Mutations in a three-stranded minibinder against a fumarylacetoacetate hydrolase family protein

A tryptophan on a helix was the most distinctive feature of this site. It belonged to the target, a fumarylacetoacetate hydrolase family protein from Rhodobacterales, and the binder was a 78-residue minibinder with three strands and a helix. Structures and verdicts alike came from computation, not measurement: whether a mutation helped, hurt or left binding unchanged was a prediction.

Target sequence: MTSAPAQERFGASEPVRGVLYRDMMLESGATVEVPWGTVPMVEADLVLEIGDSAVNWATSPQEVMENIRSVRPFIELPDLALASGEPMTAETITAMGVGARRGVLGAEIPVEDVAALTTALAEMQVTLRDGAGETVVSAPGTAVLGHPAETVLWLHEAGVTFKAGDLVSVGSFGPLVPPSKLSGGARVVYEGLPGDPEVSVLFAPTS
Starting binder sequence: MDGDFYKLMYFVVRDDDTGRRFILFQLMRMSGDELEVRNQWTVELPSEDGFTPEEIAELMREFIAWVREERERRRRRR

Predicted structure:
């Protein structure tokens, strides 16, 4: 379980705020400079767009998906440390949620056949490859809380009230990967979704 | 995009000085040009073996329960 000292230390703190950069949401195929922070990471992900506030009454993945407008492939590019370059210690870990975050959005997949897409989200295989084509992470749709739509239920349980147009990143399909381990970039393929879509990002060195 | 962006996430980090490892759980919200980690919970890993997806899901459920309790505690203090 959690240790009482660690829980009290982090649970009592105020929300940690960051500054949003204008180019935080990028389109598939974008180039980003590496590193974008002191602890940069790459995450294979997915975005659900809320279509109807009735989602706040949903109690199952199927019911969530009945209220989702679209699904998008997504690569998140967080920085897990402060821009100040402080060492990774128990004390500095409390501040790791503050920093630049970027996302790379794939093509929109509208929700048309709810039951079929709900099943596909569970059964899909999400594979992250580097720019050389090497598979680095591969995980089924169920790796995210048993179903990617579960994230919406859990956020609501945590006190979030959704409205149409809100976006939900469902979480990681597999472990986060430092870009230093991804030759030239990242590409994520969602085998089992309509069209086996993909989303990609290219890495360039900072000048 | 006009709506808010929400994310539940977790990641494992290592203390550079001691080698101790931690899982951070975050509830993140982005609205307009503001990014906020609204809730964060840090759990020290009791074992060097890492966690299964099932164990991670259990910890995430505990995080969610803690977030609910914190919101309730803050409301009562008002």
């Amino acid at each position: 379980m959690t240790s009482a000292p660690a829980q009290e230390r982090f649970g009592a703190s105020e929300p940690v705020r960051g500054v949003l950069y204008r180019d935080m949401m990028l389109e598939s195929g974008a180039t980003v400079e590496v590193p974008w922070g002191t602890v940069p990471m790459v995450e294979a992900d997915l975005v659900l767009e809320i279509g109807d506030s009735a989602v706040n009454w949903a109690t199952s993945p199927q019911e969530v998906m009945e209220n989702i407008r679209s699904v998008r492939p997504f690569i998140e590019l967080p920085d897990l440390a402060l821009a100040s370059g402080e060492p990774m210690t128990a004390e500095t870990i409390t501040a790791m949620g503050v920093g630049a975050r970027r996302g790379v959005l794939g093509a929109e997949i509208p929700v048309e056949d709810v039951a079929a897409l709900t099943t596909a989200l569970a059964e899909m295989q999400v594979t992250l490859r580097d720019g050389a084509g090497e598979t680095v992470v591969s995980a089924p749709g169920t790796a995210v809380l048993g179903h990617p739509a579960e994230t919406v239920l859990w956020l609501h349980e945590a006190g979030v009230t959704f409205k149409a147009g809100d976006l939900v990143s469902v979480g990681s399909f597999g472990p986060l990967v430092p870009p230093s381990k991804l030759s030239g970039g990242a590409r994520v393929v969602y085998e089992g979704l309509p069209g086996d879509p993909e989303v990609s990002v290219l890495f360039a060195p900072t000048s | 995009m006009d709506g808010d962006f929400y994310k539940l996430m977790y990641f494992v980090v290592r203390d550079d000085d001691t080698g101790r490892r931690f899982i951070l759980f975050q509830l993140m919200r982005m609205s307009g040009d503001e990014l906020e980690v609204r809730n964060q919970w840090t759990v020290e890993l009791p074992s060097e073996d890492g966690f299964t997806p099932e164990e991670i899901a259990e910890l995430m459920r505990e995080f969610i329960a803690w977030v609910r309790e914190e919101r309730e505690r803050r409301r009562r203090r008002r």

In the starting model, the binder's helix and first strand both met that tryptophan, Trp154. The first strand also paired with the target backbone at Leu167 and Ser169, and its Lys7 faced three target acids, Glu43, Asp45 and Glu76. The binder's third strand ran beside target residues 16 to 18. Each mutant below was built on the working design, meaning the best design so far.

1. The first mutant combined Asp4Arg, at the start of the first strand, with Arg71His on the helix. It was predicted to be neutral, and the working design stayed as it was. Asp4 had formed a salt bridge with target Lys163 but lay close to the like-charged Asp166. Arg4 reversed this, bridging to Asp166 and sitting near Lys163, while the backbone pairing with Leu167 survived. His71 lost the packing of Arg71 on Gly159. One attraction and one repulsion had probably been exchanged for another of each.

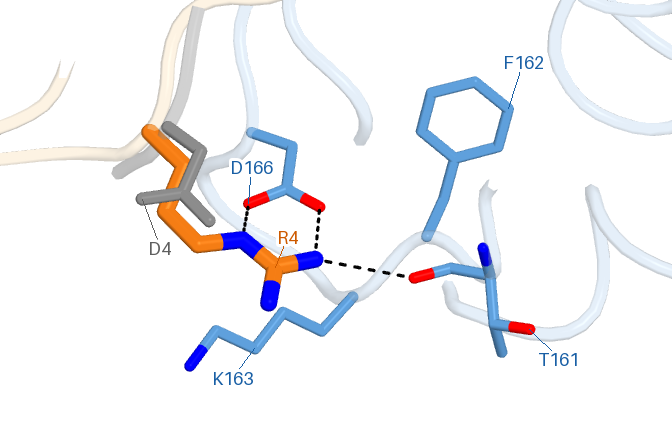
Close-up of Asp4Arg with target residues Thr161, Phe162, Lys163 and Asp166; the old side chain is gray, the new one orange and the target's residues blue. The close-ups each come from a single predicted structure, whose polar contacts are dashed; the text follows the consensus of the predictions, so the two can differ.

2. Tyr6Pro, in the first strand, was joined by Thr42Val in the third. This mutant came out far behind in the prediction and was not kept. Tyr6 had packed on target Leu155, Val160 and Phe162 while its backbone paired with Leu167 and Ser169. Pro6 still touched the same three side chains, but both backbone pairings were gone. Val42 packed on Ile93 instead of Phe10. Proline lacks the backbone hydrogen that strand pairing uses, so it was the likelier cause, though the two mutations were not separated.

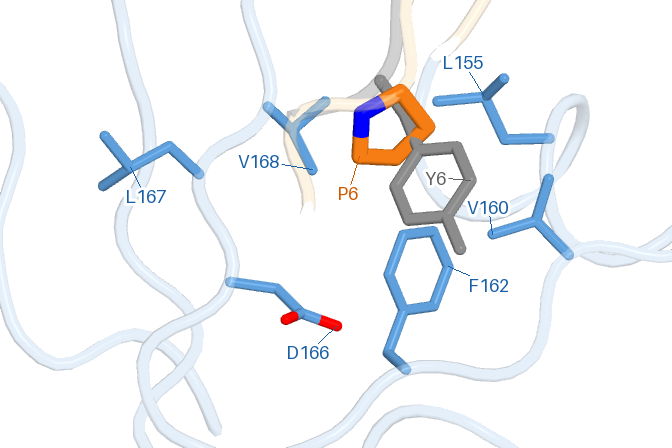
Close-up of Tyr6Pro with target residues Leu155, Val160, Phe162, Asp166, Leu167 and Val168.

3. Three mutations were made together: Lys7Phe in the first strand, Trp41Ile in the third and Arg68Tyr on the helix. The combination was predicted to be deleterious, and the working design was retained. Lys7 had held salt bridges with target Glu43, Asp45 and Glu76 and a hydrogen bond to Ser169. Phe7 packed on Phe74, Glu76 and Ser169 but could not answer the acids' charge. Tyr68 likewise gave up a salt bridge with Glu157, and Ile41 moved from Gln7 to Phe10. Lost charge pairing probably contributed, in a share that could not be assigned.

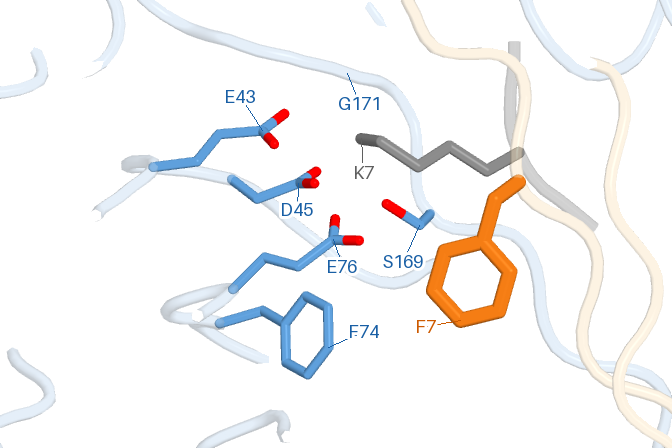
Close-up of Lys7Phe with target residues Glu43, Asp45, Phe74, Glu76, Ser169 and Gly171.

4. The next mutant carried Asp4Val and Tyr6Trp in the first strand and Ile64Val on the helix. It was predicted to be beneficial, and all three mutations entered the working design. Val4 gave up the salt bridge with target Lys163 but also removed the negative charge near Asp166, and it kept the pairing with Leu167. Trp6 preserved both backbone pairings and the packing on Val160 and Phe162, though not on Leu155. Val64 still packed on Trp154, Glu157 and Ala158. Relief of the repulsion at Asp166 may have helped, but no single mutation could be credited.

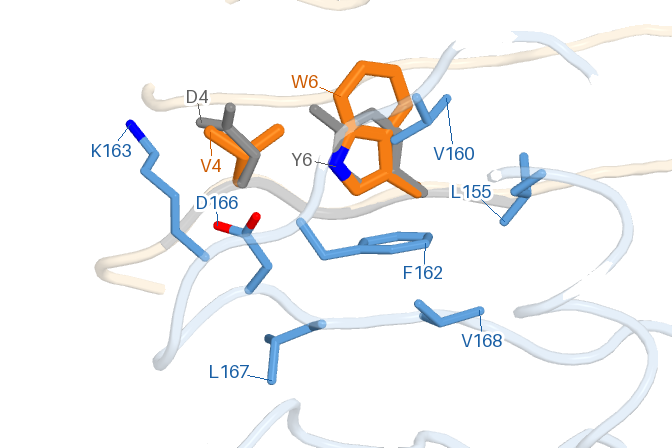
Close-up of Tyr6Trp and Asp4Val with target residues Leu155, Val160, Phe162, Lys163, Asp166, Leu167 and Val168.

5. Met28Ser in the second strand accompanied Leu35His and Glu36Val in the third. Taken together they were predicted to be neutral, so the working design did not change. Ser28 lost its packing on target Arg101. His35 kept its backbone pairing with Gly18 and its contact with Leu20, but left Val98 and Arg101. Val36 packed on Arg17, where Glu36 had formed a salt bridge. So many losses would suggest a penalty, and the contacts did not explain its absence.

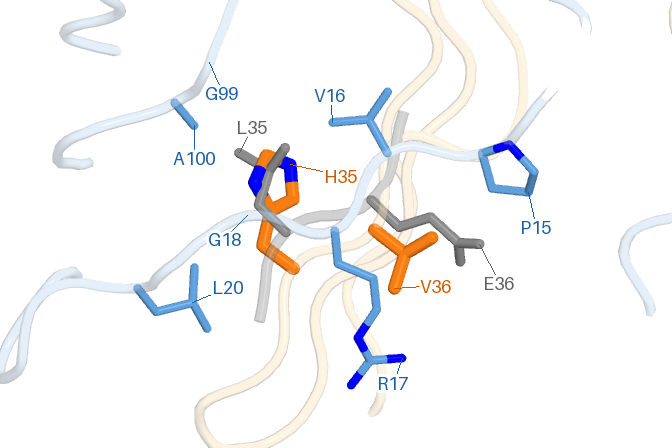
Close-up of Leu35His and Glu36Val with target residues Pro15, Val16, Arg17, Gly18, Leu20, Gly99 and Ala100.

6. Val37Ile in the third strand was combined with Phe51His in a loop and Glu55Pro on the helix. The mutant was predicted to be strongly deleterious and was dropped. Before the change, Val37 paired through its backbone with target Val16, Phe51 packed on Pro5, and Glu55 lay only lightly against Ala4. Afterwards the binder could not be placed on the target with confidence, so there were no new contacts to interpret. Proline can disrupt a helix, which made Glu55Pro a suspect but not a proven cause.

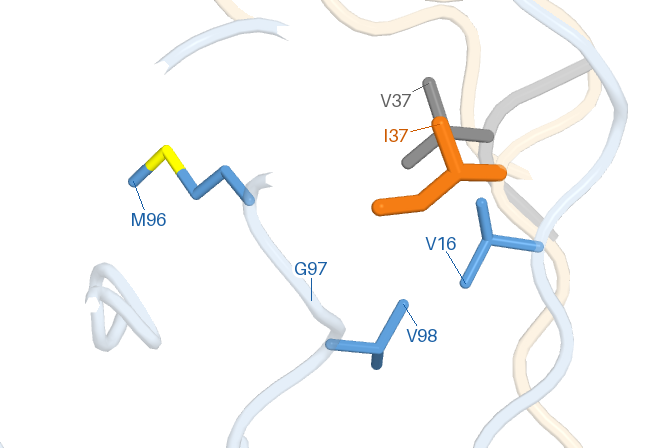
Close-up of Val37Ile with target residues Val16, Met96, Gly97 and Val98.

7. Asp33Asn, in a loop, was paired with Val67Ala on the helix. This mutant came out ahead in the prediction, and both mutations were carried forward. Asn33 kept the backbone pairing with target Leu20 and added packing on Val19. Ala67 left only a slight contact with Ala158, where Val67 had packed. Asp33 had no positively charged partner in the model, so its charge was perhaps no loss, but the two effects remained entangled.

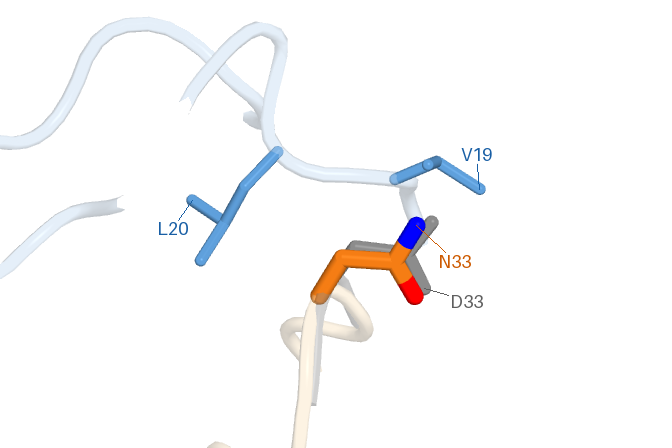
Close-up of Asp33Asn with target residues Val19 and Leu20.

8. Leu24Tyr in the second strand, Phe51Gln in the loop and Met60Leu on the helix were introduced together. The result was predicted to be deleterious, and the working design stood. Leu24 had packed on target Leu82 and Ile93; Tyr24 kept Ile93, left Leu82 and reached Thr94 and Met96. Gln51 lost the packing of Phe51 on Pro5, whereas Leu60 still packed on Trp154. Replacing a nonpolar ring with a polar chain at position 51 may have cost something, as may the bulkier residue at 24.

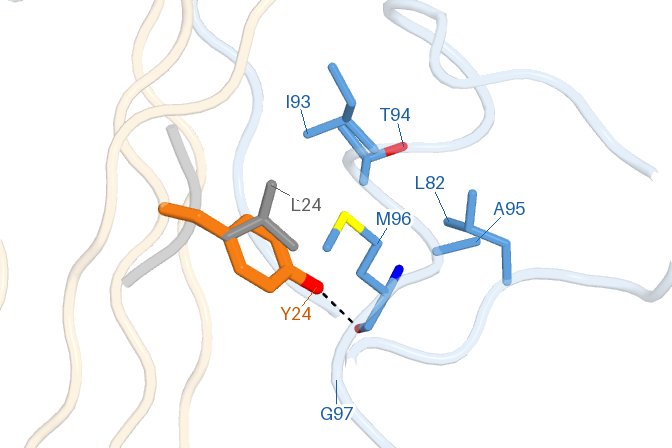
Close-up of Leu24Tyr with target residues Leu82, Ile93, Thr94, Ala95, Met96 and Gly97.

9. Leu27Phe in the second strand was tested with Glu55Met and Met60Ile on the helix. The prediction placed this mutant far behind, and none of it was kept. Phe27 held on to target Leu155 but exchanged Val160 for Ala158. Met55 lost the contact of Glu55 with Pro5, and Ile60 packed on Leu145 instead of Trp154. The loss of nonpolar packing on Trp154 was a plausible part of the cause, though it hardly accounted for so large a drop.

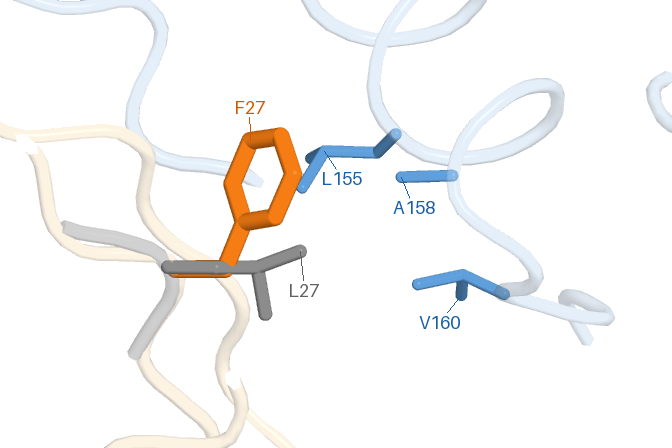
Close-up of Leu27Phe with target residues Leu155, Ala158 and Val160.

10. Position 24 was changed again, this time as Leu24Phe, together with Glu62Asp on the helix. The pair was predicted to be deleterious, leaving the working design in place. Phe24 packed on target Ile93 but no longer on Leu82. Asp62 kept the salt bridge that Glu62 had made with Arg9. With that charge pair intact, the larger ring at position 24 was the likelier burden.

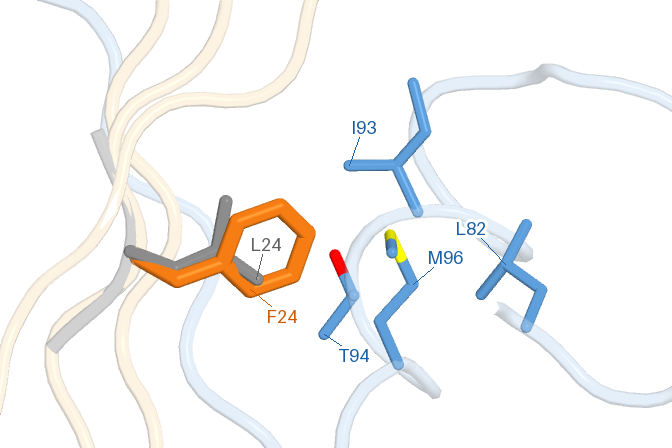
Close-up of Leu24Phe with target residues Leu82, Ile93, Thr94 and Met96.

11. Phe5Leu in the first strand was coupled with Ala57Leu on the helix. Predicted to be beneficial, the two mutations joined the working design. Phe5 had packed on target Met25, Phe74, Leu167 and Ser169; Leu5 gave up the first two, kept the others and added Val168. Ala57 had only grazed Trp154, whereas Leu57 packed on it. The larger nonpolar side chain at 57 probably suited the tryptophan, but the gain could not be divided between the mutations.

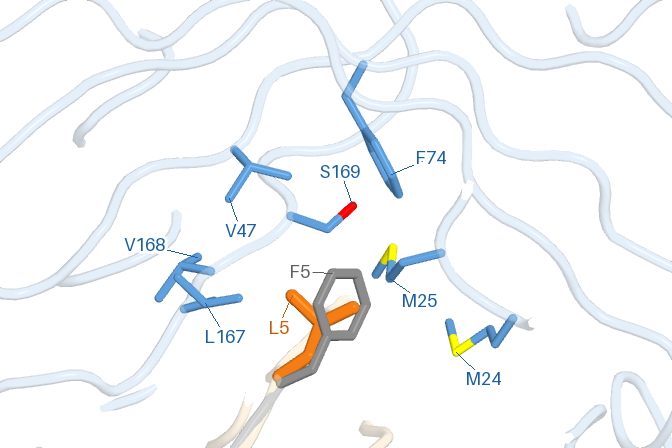
Close-up of Phe5Leu with target residues Met24, Met25, Val47, Phe74, Leu167, Val168 and Ser169.

12. Val13Leu in the first strand and Trp41Lys in the third made up this mutant. It came out behind in the prediction and was set aside. Leu13 exchanged target Leu82 for Met88 and Met96, so it remained among nonpolar neighbors. Trp41 had packed on Arg9, while Lys41 made only faint contact with Phe10 and Gly11. Placing a second positive charge near Arg9 was probably unhelpful, although Val13Leu was not excluded.

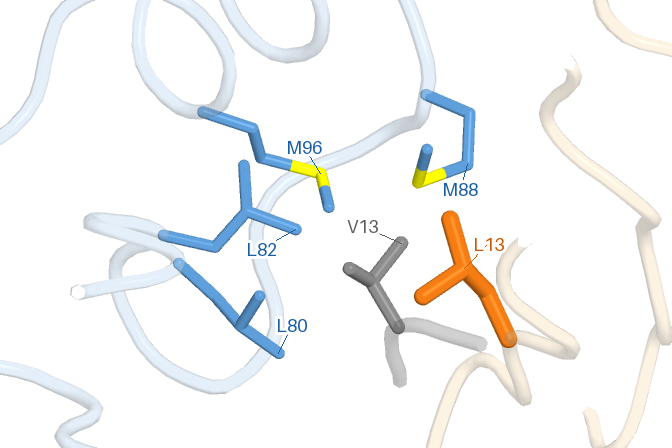
Close-up of Val13Leu with target residues Leu80, Leu82, Met88 and Met96.

13. Trp41Lys returned, now beside Thr42Val. The mutant was predicted to be deleterious, and neither mutation was adopted. Lys41 this time packed on target Arg9 and Gly11. Val42 kept the backbone pairing with Phe10 and the packing on Ala90, and gained Ile93 and Thr94. Since the contacts at 42 had grown, the like charges of Lys41 and Arg9 offered the simpler explanation, still an inference.

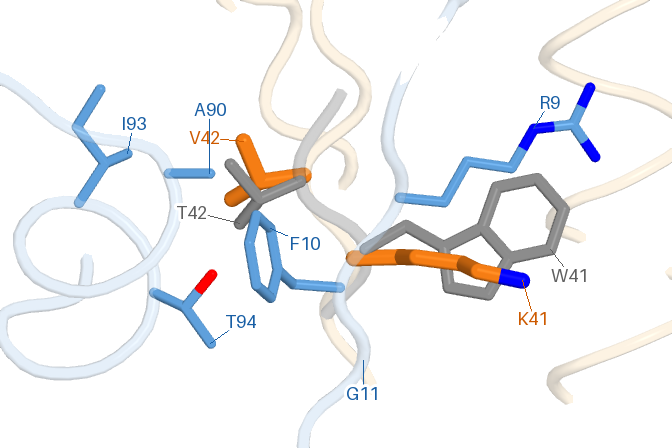
Close-up of Thr42Val and Trp41Lys with target residues Arg9, Phe10, Gly11, Ala90, Ile93 and Thr94.

14. Pro46Glu in a loop was combined with Trp66Tyr on the helix. Together they were predicted to be deleterious, and the working design was kept. Residue 46 skimmed target Gln7 before and after. Tyr66 still packed on Gly11, as Trp66 had, and its side chain added a hydrogen bond to the backbone of Ala12. The smaller aromatic surface may have outweighed that bond, but the listed contacts did not settle the matter.

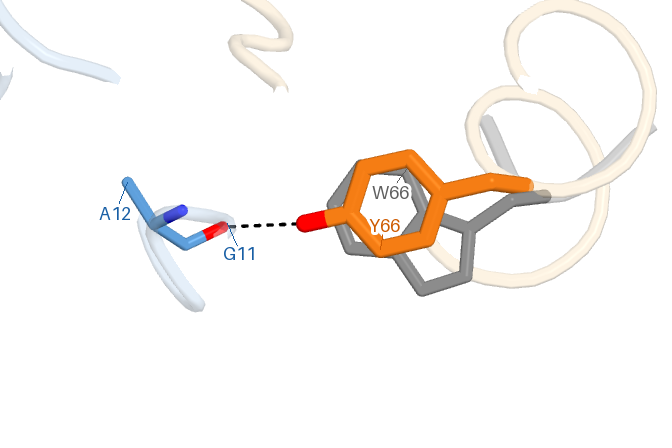
Close-up of Trp66Tyr with target residues Gly11 and Ala12.

15. Gly3Pro, near the start of the chain, was tried with Arg74Lys on the helix. The mutant was predicted to be neutral and did not replace the working design. Pro3 lightly touched target Gly165 and Leu167, where Gly3 had no steady contact. Arg74 had hydrogen-bonded to the backbone of Ser13 and packed on Pro15; Lys74 kept only loose contact with both. Lysine preserved the positive charge, which may be why little changed.

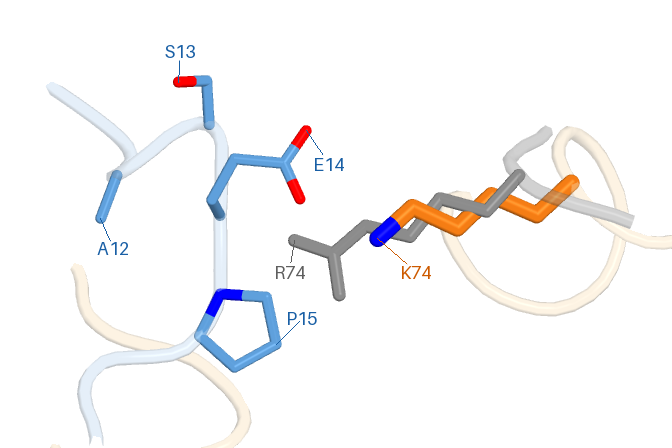
Close-up of Arg74Lys with target residues Ala12, Ser13, Glu14 and Pro15.

The best design was therefore the one reached with Phe5Leu and Ala57Leu, which also carried Asp4Val, Tyr6Trp, Ile64Val, Asp33Asn and Val67Ala. It was predicted to be far better than the starting design, with a confidently modelled interface.

Final binder sequence: MDGVLWKLMYFVVRDDDTGRRFILFQLMRMSGNELEVRNQWTVELPSEDGFTPEEILELMREFVAWAREERERRRRRR

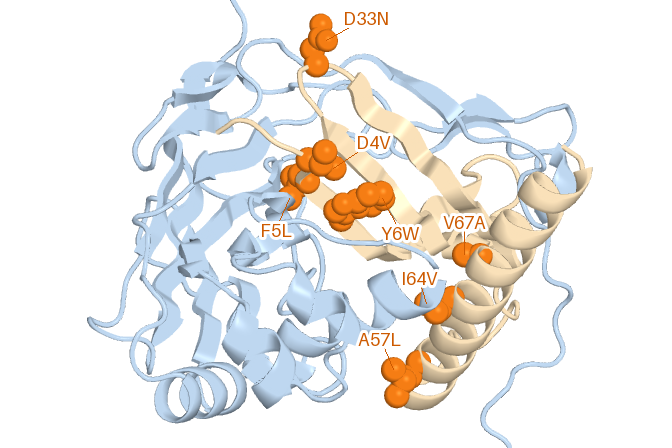
The whole final complex, with the target pale blue, the binder pale orange and the side chains that differ from the start shown as orange spheres.

For this target, the predictions favored a first strand that kept its backbone pairing with Leu167 and Ser169, with an aromatic residue at position 6 and no proline there. Lysine at 7 suited the acids Glu43, Asp45 and Glu76. Position 4 was more permissive: valine belonged to a beneficial set and arginine to a neutral one. Leucine at 5 and asparagine at 33 also arrived in beneficial sets.

Against Trp154, the predictions favored nonpolar side chains at 57, 60 and 64. Leucine was preferred to tyrosine or phenylalanine at 24, and to phenylalanine at 27. Tryptophan was favored at 41, over isoleucine and lysine, and at 66, over tyrosine. Phenylalanine at 51 was the safer choice, since histidine and glutamine both appeared in deleterious sets. Positions 28, 35, 36, 71 and 74 tolerated the changes tried. The main things to avoid were proline in the pairing strand or the helix, loss of the lysine facing the acids, and added positive charge beside Arg9. Because every mutant combined mutations, these remained preferences of the predictions rather than proven rules.